# Binding a helical face and the C-terminal tail of a HIT family hydrolase

This site on a gammaproteobacterial HIT family hydrolase posed a mixed chemical problem. A helix displayed aromatic side chains between basic residues at one end and a glutamate at the other, while the neighbouring C-terminal tail offered exposed backbone. A binder had to cover the rings without stripping water from polar groups it could not satisfy.

Target sequence: MEYTLAPELARDSYHLTDWPLCEVRVMNDRQFPWFLLVPKVADVREAIDLSEDDQLQLLKESRFLCHWLKAEYQPDKLNVAALGNQVPQLHVHHIARFQTDAAWPAPVWGKQPMLPLEESEVARLQSVFADITV

Starting minibinder, 92 residues: EIARITLADGRATVRFEDKSATVLIDGPPRTQGIFTDAGDLIARFEREAETDNLRVSLVFDTGDRVHERVVIFPSADLDRDVVVDVPLDQDR

A model of the two together, with the target as the first chain:
Amino acid sequence: MEYTLAPELARDSYHLTDWPLCEVRVMNDRQFPWFLLVPKVADVREAIDLSEDDQLQLLKESRFLCHWLKAEYQPDKLNVAALGNQVPQLHVHHIARFQTDAAWPAPVWGKQPMLPLEESEVARLQSVFADITV
Amino acid sequence: EIARITLADGRATVRFEDKSATVLIDGPPRTQGIFTDAGDLIARFEREAETDNLRVSLVFDTGDRVHERVVIFPSADLDRDVVVDVPLDQDR
């Protein structure tokens, strides 16, 4: 089976870069710094569907993204979660949260419509992530 | 373990092992990263508002420990060639 990104994820986010296991994407919502790690493995719905080595690699890539988010945004908290009730393909949300953000203290899901990123911000993130050495 | 920061030709470069990340000194703030066998290095480059100095903040994570280091380059030195070696295995 070939890996294919779910259409809903492709619709709602932009590709930033490919890491050894995951493609890295940013959600098209300027209200939150909101990133996805999507393991490039076919038929994966849960983290335990990955091999043990790939589960460890997912953690390494998540750890790196979390450090990058802390340095970039200096948030009050990170939210890291896999939900998947609507889009079952495994995708791990990484969200920088602020006490002043549009949804605090609630999770970001289902609170308000997405407000699209500016084209320049997408280009900036794509440039930054293309230059991250992995 | 040592990271090297180099200022040259309007650019700031951090190098760790055989990998590097580079930004424009006069560019906007930027967070770069290097992933190696020895660990993850995150480098944030930004100009300080009051002094116009270049602040380079390094976070190095080996999995066992996280090390943080800040190097400040005075604004007067930003048009010169500068090399600073930053040991990453020292406590702050």

All structures and binding effects described here were computed, and none was measured.

In the starting model, binder strand 4 ran along the tail, with G33 and F35 hydrogen-bonding backbone to backbone with target T133. On strand 5, I42 lay against target F64, H67 and W68, while D40 and R44 formed salt bridges with target R63 and E72, respectively. Strands 6 and 7 also met target H67. A script chose the edits, and each variant was built on and compared with the baseline, meaning the best design at that point. Edits always refer to binder residues.

## The polar borders of the aromatic helix

With T31L engineered into the binder, the target was predicted to find it a far looser partner. On strand 4, T31 had rested against target W68 and E72, making a backbone hydrogen bond with the former and also hydrogen-bonding to the latter. The leucine variant could not be placed reliably on the target and was dropped. Trading a hydroxyl for extra hydrocarbon beside a carboxylate was a plausible cause.

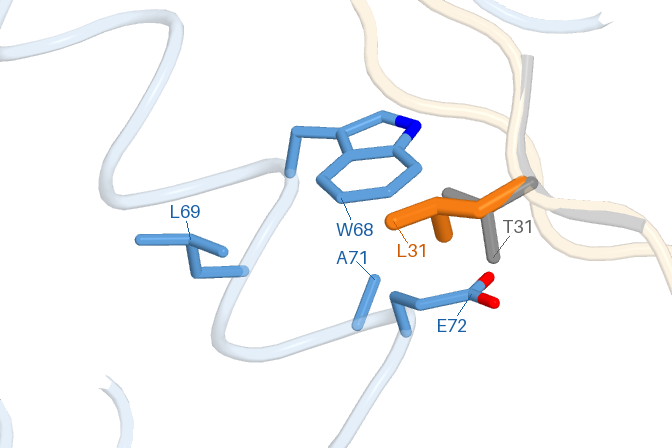
T31L overlaid on the baseline pose, with the old side chain in gray, the new one in orange, and target W68, L69, A71 and E72 in blue. In every panel, a dashed line is a polar contact in that particular model; the text counts only contacts that most of the models share.

Predicted binding deteriorated sharply after G63W, and the starting design remained the baseline. Binder G63 sat in a loop and only grazed target R63; with tryptophan there, no dependable complex emerged. The indole may have lacked room, or the loop may have needed a backbone conformation that glycine adopts easily.

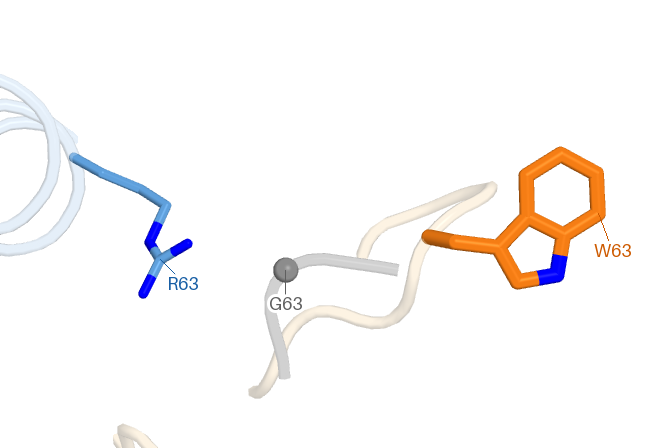
G63W overlaid on the baseline pose beside target R63.

## Strand 4 and the surrounding sheet

Variant F35S+V66I+H67Y behaved as a greatly improved binder in the prediction and became the baseline. On strand 4, S35 kept the backbone pairing with target T133 and the contacts with target F64 and V134. On strand 7, I66 leaned on target H67 as valine had, while binder position 67 made no lasting target contact as either histidine or tyrosine. Binder Q32 also gained hydrogen bonds to the backbone of target V128 and I132. Removing the phenyl ring may have let strand 4 settle against the tail, but this variant could not assign the gain to one edit.

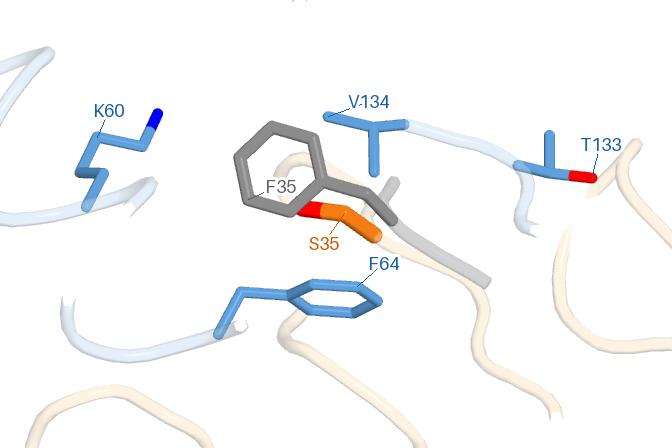
F35S with target K60, F64, T133 and V134.

Carrying K19R+R44I+I66F, the binder was expected to engage the target much less readily, so these edits were set aside. K19 on strand 3 had touched target T133, R44 had paired with target E72, and I66 had met target H67. The variant had no convincing bound arrangement. Isoleucine could not replace the salt bridge, although the larger side chains at the other positions might also have interfered.

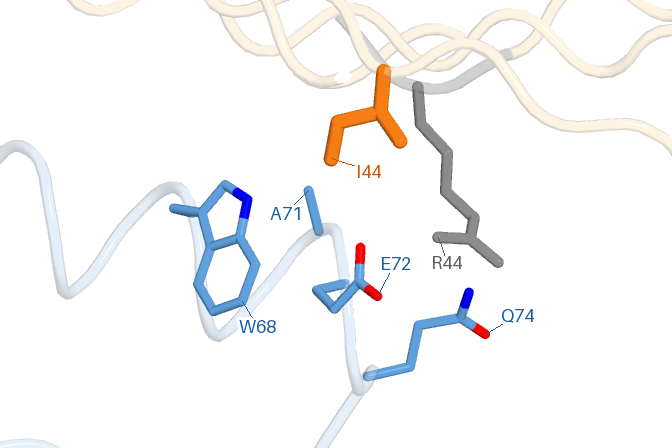
R44I with target W68, A71, E72 and Q74.

Introducing S35T gave the target a far looser predicted partner, and serine stayed. Threonine preserved the backbone bond to target T133 and the contact with V134 but no longer reached target F64, and binder Q32 lost its bond to the backbone of target I132. The added methyl group branches close to the main chain and may have nudged the strand out of its preferred position.

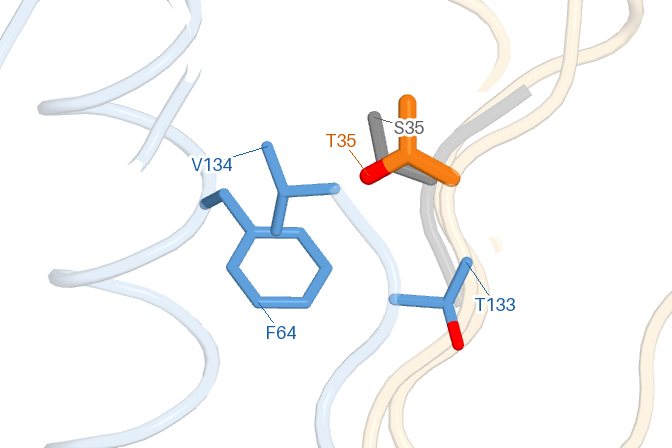
S35T with target F64, T133 and V134.

## Strand 5 across the helix

After R44Y, modelled binding deteriorated greatly, and the edit was rejected. Tyrosine lay against target A71 in place of the salt bridge to E72. Strand 4 was also affected: R30 lost its hydrogen bond to the backbone of target S127, and Q32 lost its contacts with target V128 and D131. The charge pair therefore seemed to help position the sheet in a way that a neutral ring could not.

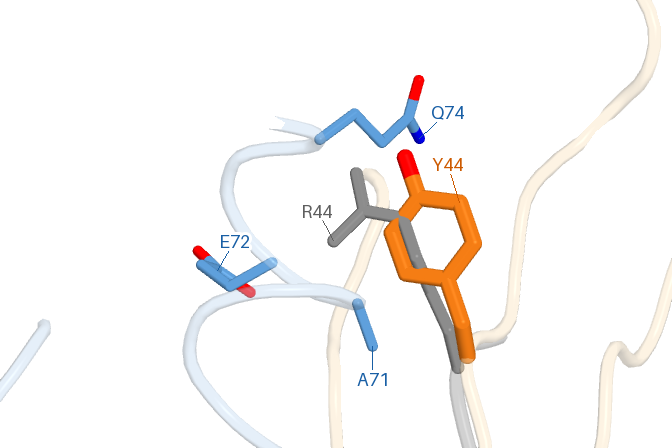
R44Y with target A71, E72 and Q74.

Variant D40E+I42V+R44D was predicted to be a severely compromised binder and went no further. It yielded no trustworthy pose. The edits lengthened the acid that had paired with target R63, trimmed the side chain covering target F64, H67 and W68, and put a negative charge opposite target E72. Repulsion was a likely contributor, but its share could not be separated from the rest.

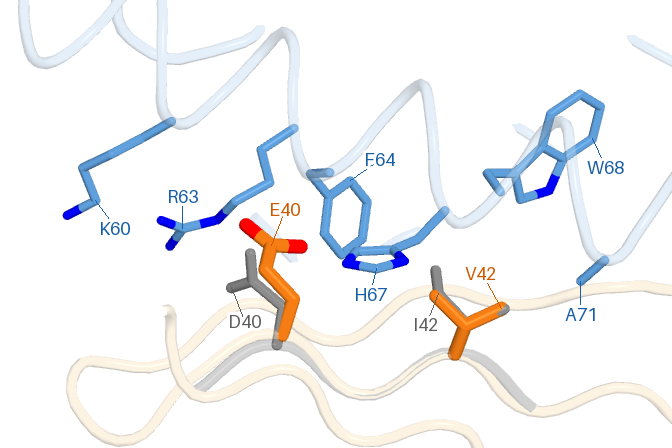
I42V and D40E overlaid on the baseline pose, with target K60, R63, F64, H67, W68 and A71.

## The outer sheet and the pairing with the tail

With I72T, the binder was expected to engage the target about as before, and the baseline was retained. This strand 7 position had no persistent target contact with either side chain, which probably explained why a switch from hydrophobic to polar mattered so little.

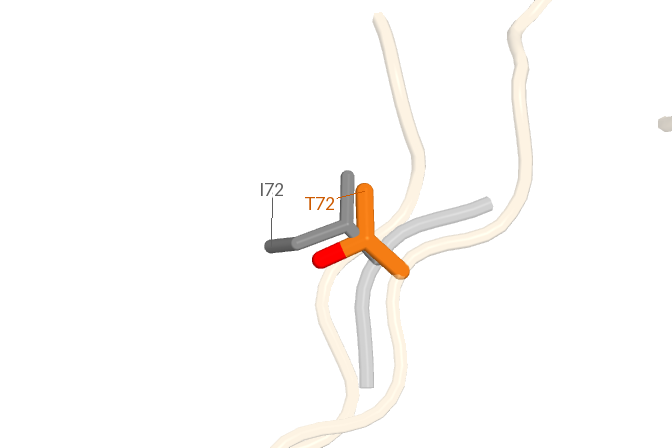
I72T, with no target residue near enough to be drawn.

Once G33I+R44G+V59Y was built in, the target was predicted to find the binder a much looser partner. G33 had paired with the backbone of target T133, R44 had bridged to target E72, and V59 on strand 6 had only brushed target H67. No reliable complex was obtained, and the variant was discarded. Crowding at the strand pairing, loss of the charge and the added tyrosine bulk were all possible causes.

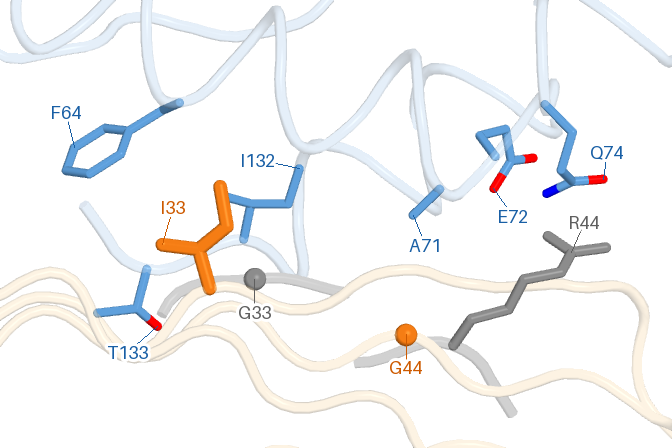
G33I and R44G with target F64, A71, E72, Q74, I132 and T133.

Computed binding improved after I34A, and the edit was carried into the baseline. Both isoleucine and alanine at this strand 4 position made only marginal contact with target F64 and T133. Elsewhere, binder V59 settled against target H67, while Q32 lost its contacts with target D131 and I132, and S35 lost its contact with target F64. These shifts did not readily explain the gain.

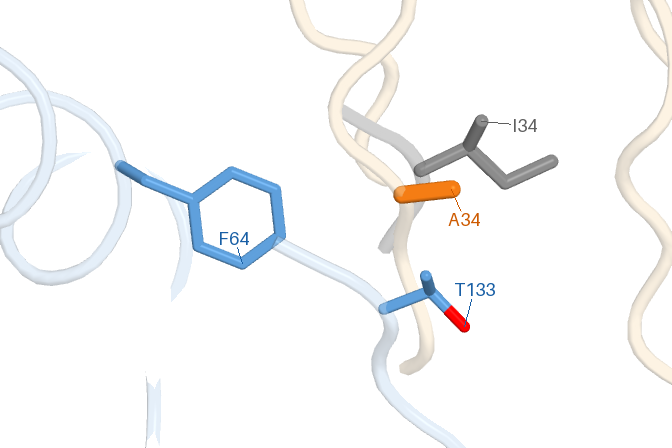
I34A with target F64 and T133.

## Around target R63 and F64

Variant D40T behaved as a compromised binder in the model and was not kept. Threonine on strand 5 still touched target F64 but could not form aspartate's salt bridge with target R63. Since the packing survived, the missing negative charge was the likeliest reason.

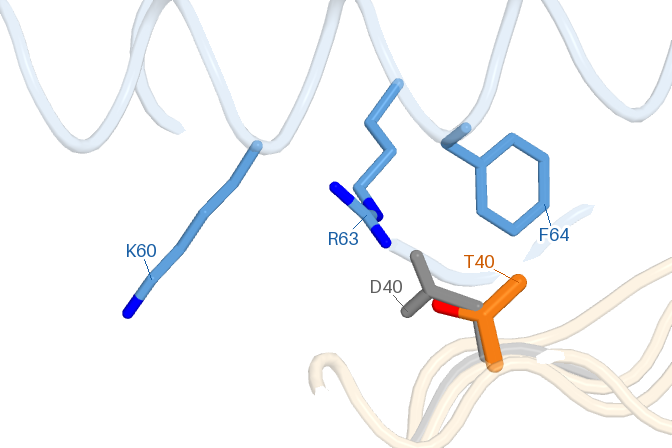
D40T with target K60, R63 and F64.

Bearing S35W, the binder was predicted to engage the target less readily, and the baseline stood. Tryptophan kept the backbone bond to target T133 and spread across target W19, P20, K60, E61, F64 and V134. However, binder D40 switched its salt bridge from target R63 to K60, K19 left target T133, and Q32 lost its bond to target V128. The extra packing apparently came at the expense of existing interactions. Size alone did not explain this position, since the smaller threonine had suffered a larger setback against its own baseline.

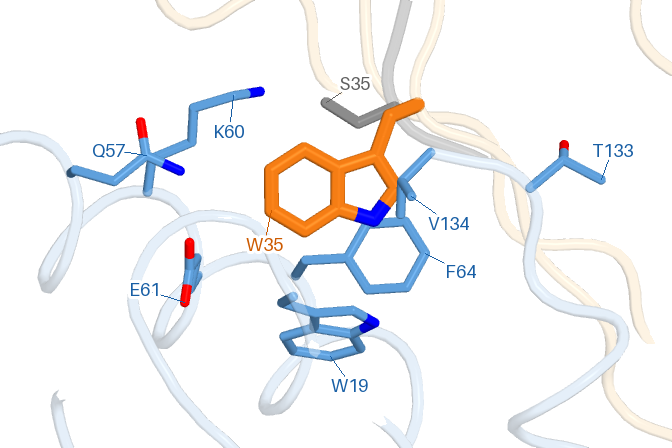
S35W with target W19, Q57, K60, E61, F64, T133 and V134.

## The flanks at target D131 and H67

Engineering Q32R into strand 4 gave the target a looser predicted partner, so glutamine was retained. Q32 had hydrogen-bonded to the backbone of target V128, whereas arginine lay against target D131 without forming a salt bridge. Binder R30 also lost its hydrogen bonds to target S127 and its contact with V128. A second arginine may have disturbed the one already serving this patch.

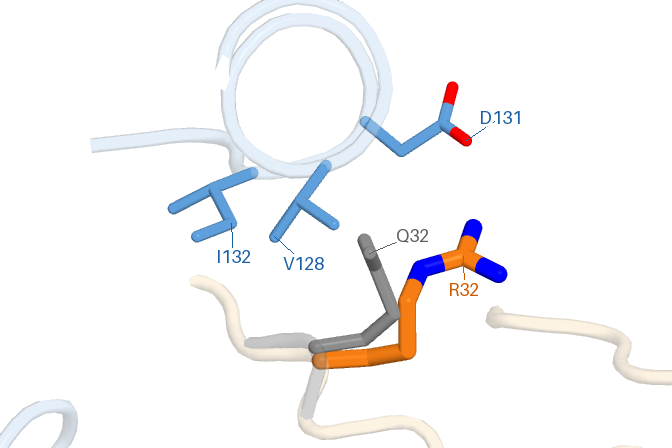
Q32R with target V128, D131 and I132.

Predicted binding remained comparable after I66V, and the baseline kept isoleucine. Either branched side chain on strand 7 rested against target H67. This reversal suggested that V66I had contributed little to the earlier gain from F35S+V66I+H67Y, although it did not separate the other two edits.

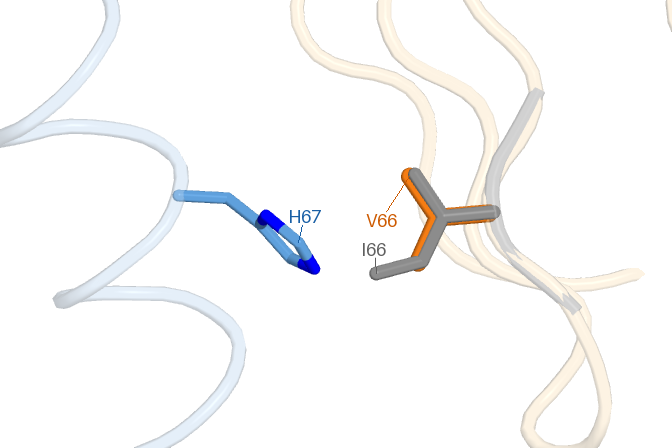
I66V beside target H67.

Variant R30E+S35Q+R44D was modelled as a heavily compromised binder and was abandoned. R30 had formed a salt bridge with target D131 while contacting S127 and V128, S35 had lain along the tail, and R44 had paired with target E72. The variant found no well-defined position on the target. Both charge reversals would have set acid against acid, a credible explanation, though the longer side chain at position 35 could also have contributed.

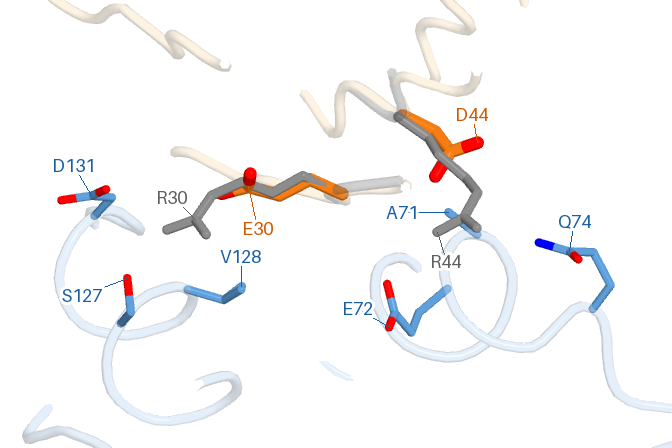
R30E and R44D overlaid on the baseline pose, with target A71, E72, Q74, S127, V128 and D131.

## The aromatic patch and the adjoining C-terminal segment

After K19E+Q32M+I42M, computed binding deteriorated markedly, leaving the baseline unchanged. E19 still touched target T133, and M42 still covered target F64, H67 and W68, but M32 exchanged the hydrogen bond to target V128 for contact with D131. Binder S35 regained target F64, while the D40 salt bridge and D61 packing against target R63 disappeared, as did the contact between V59 and target H67. The sheet may have shifted on the helix, though no single edit could be blamed.

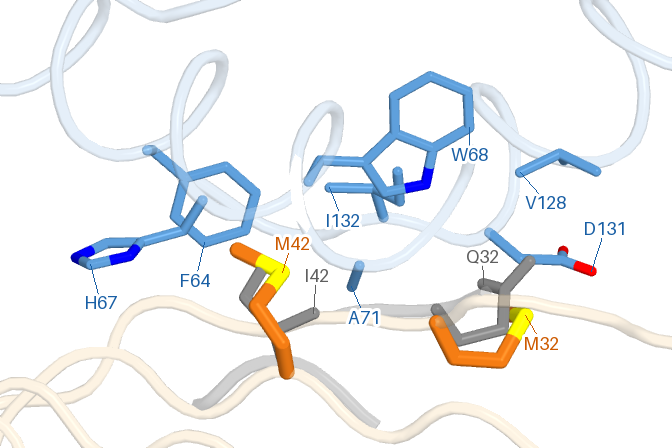
I42M and Q32M with target F64, H67, W68, A71, V128, D131 and I132.

With R30Q on strand 4, the binder was expected to engage the target less readily, and the edit was passed over. Glutamine stayed against target V128 but lost the hydrogen bonds to S127 and the salt bridge to D131. Farther away, binder K19 left target T133, and target R63 lost its salt bridge with D40 and its packing with D61. Arginine's reach and charge seemed to steady more than its immediate surroundings.

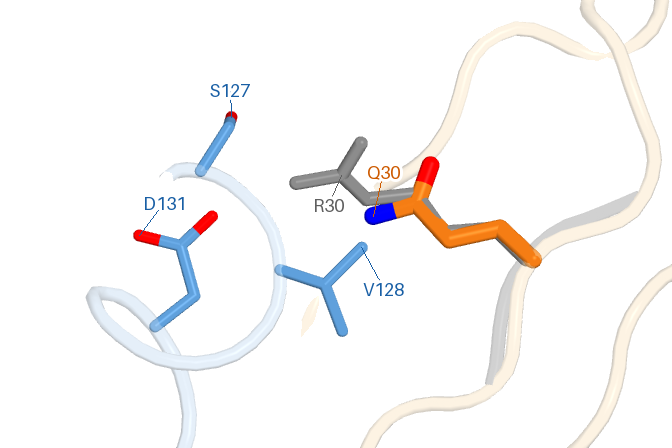
R30Q with target S127, V128 and D131.

With I42S in place, the target was predicted to find the binder a far looser partner, so isoleucine stayed. From strand 5, I42 had covered target F64, H67 and W68, and the serine variant could not be positioned with any certainty. A small hydroxyl side chain probably left these rings without the hydrophobic surface they had packed against.

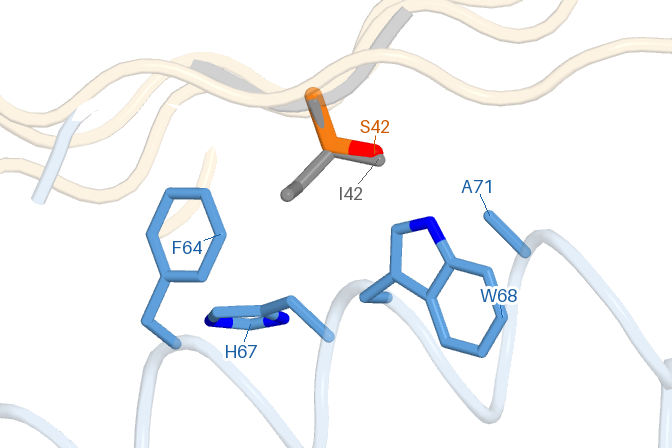
I42S overlaid on the baseline pose, with target F64, H67, W68 and A71.

Modelled binding deteriorated steeply after K19R+G33R+I66M, and the edits were not adopted. K19 and G33 had both met target T133, and I66 had met target H67, but the variant gave no credible complex. Arginine may have been too large where glycine let the backbones meet. That reading also fitted the variant containing G33I, although neither substitution was tested alone.

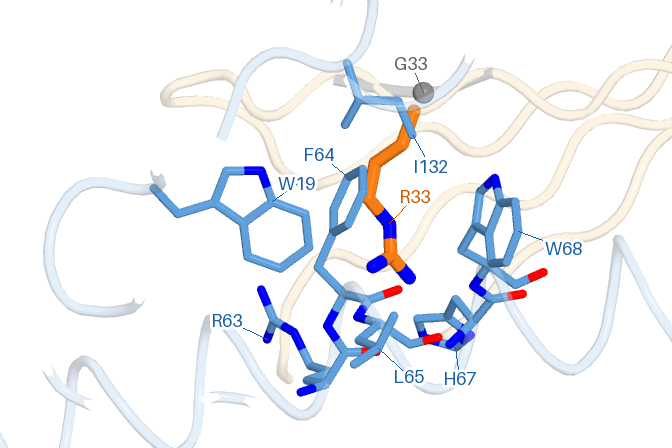
G33R overlaid on the baseline pose, with target W19, R63, F64, L65, H67, W68 and I132.

## The whole interface

The best design carried I34A+F35S+V66I+H67Y. It was predicted to bind far better than the starting design, and its interface was modelled with confidence.

Final sequence: EIARITLADGRATVRFEDKSATVLIDGPPRTQGASTDAGDLIARFEREAETDNLRVSLVFDTGDRIYERVVIFPSADLDRDVVVDVPLDQDR

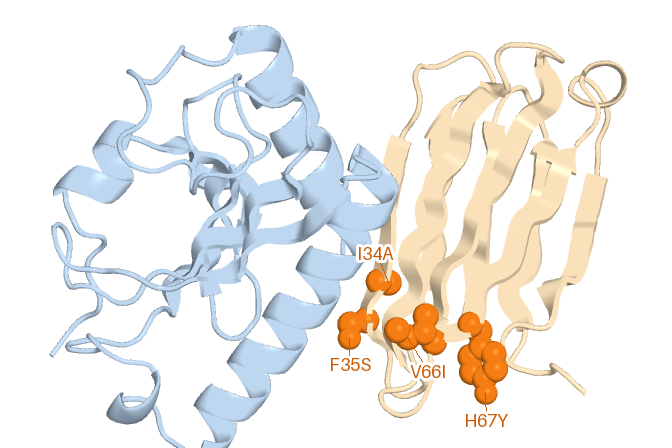
The final complex, with the target in pale blue, the binder in pale orange, and side chains that differ from the start as orange spheres.

The predictions favored a hydrophobic centre bordered by complementary charges. Binder I42 covered target F64, H67 and W68, while R30 paired with target D131, D40 with target R63, and R44 with target E72. A polar replacement at position 42, or a neutral one at any of those charged positions, weakened predicted binding on its own. Binder V59, D61 and I66 completed the cover of target H67, with valine serving about equally well at 66. D61 also paired with target R63 but was never varied.

Along strand 4, the predictions favored hydrogen-bonding side chains at 31 and 32, namely threonine and glutamine, followed by small residues beside the target's tail: glycine at 33, alanine at 34 and serine at 35. The case for glycine rested only on combined edits and its backbone pairing with target T133. The models argued against leucine at 31, arginine at 32, threonine or tryptophan at 35, tryptophan in the loop at 63 and, less directly, acids facing target E72 or D131.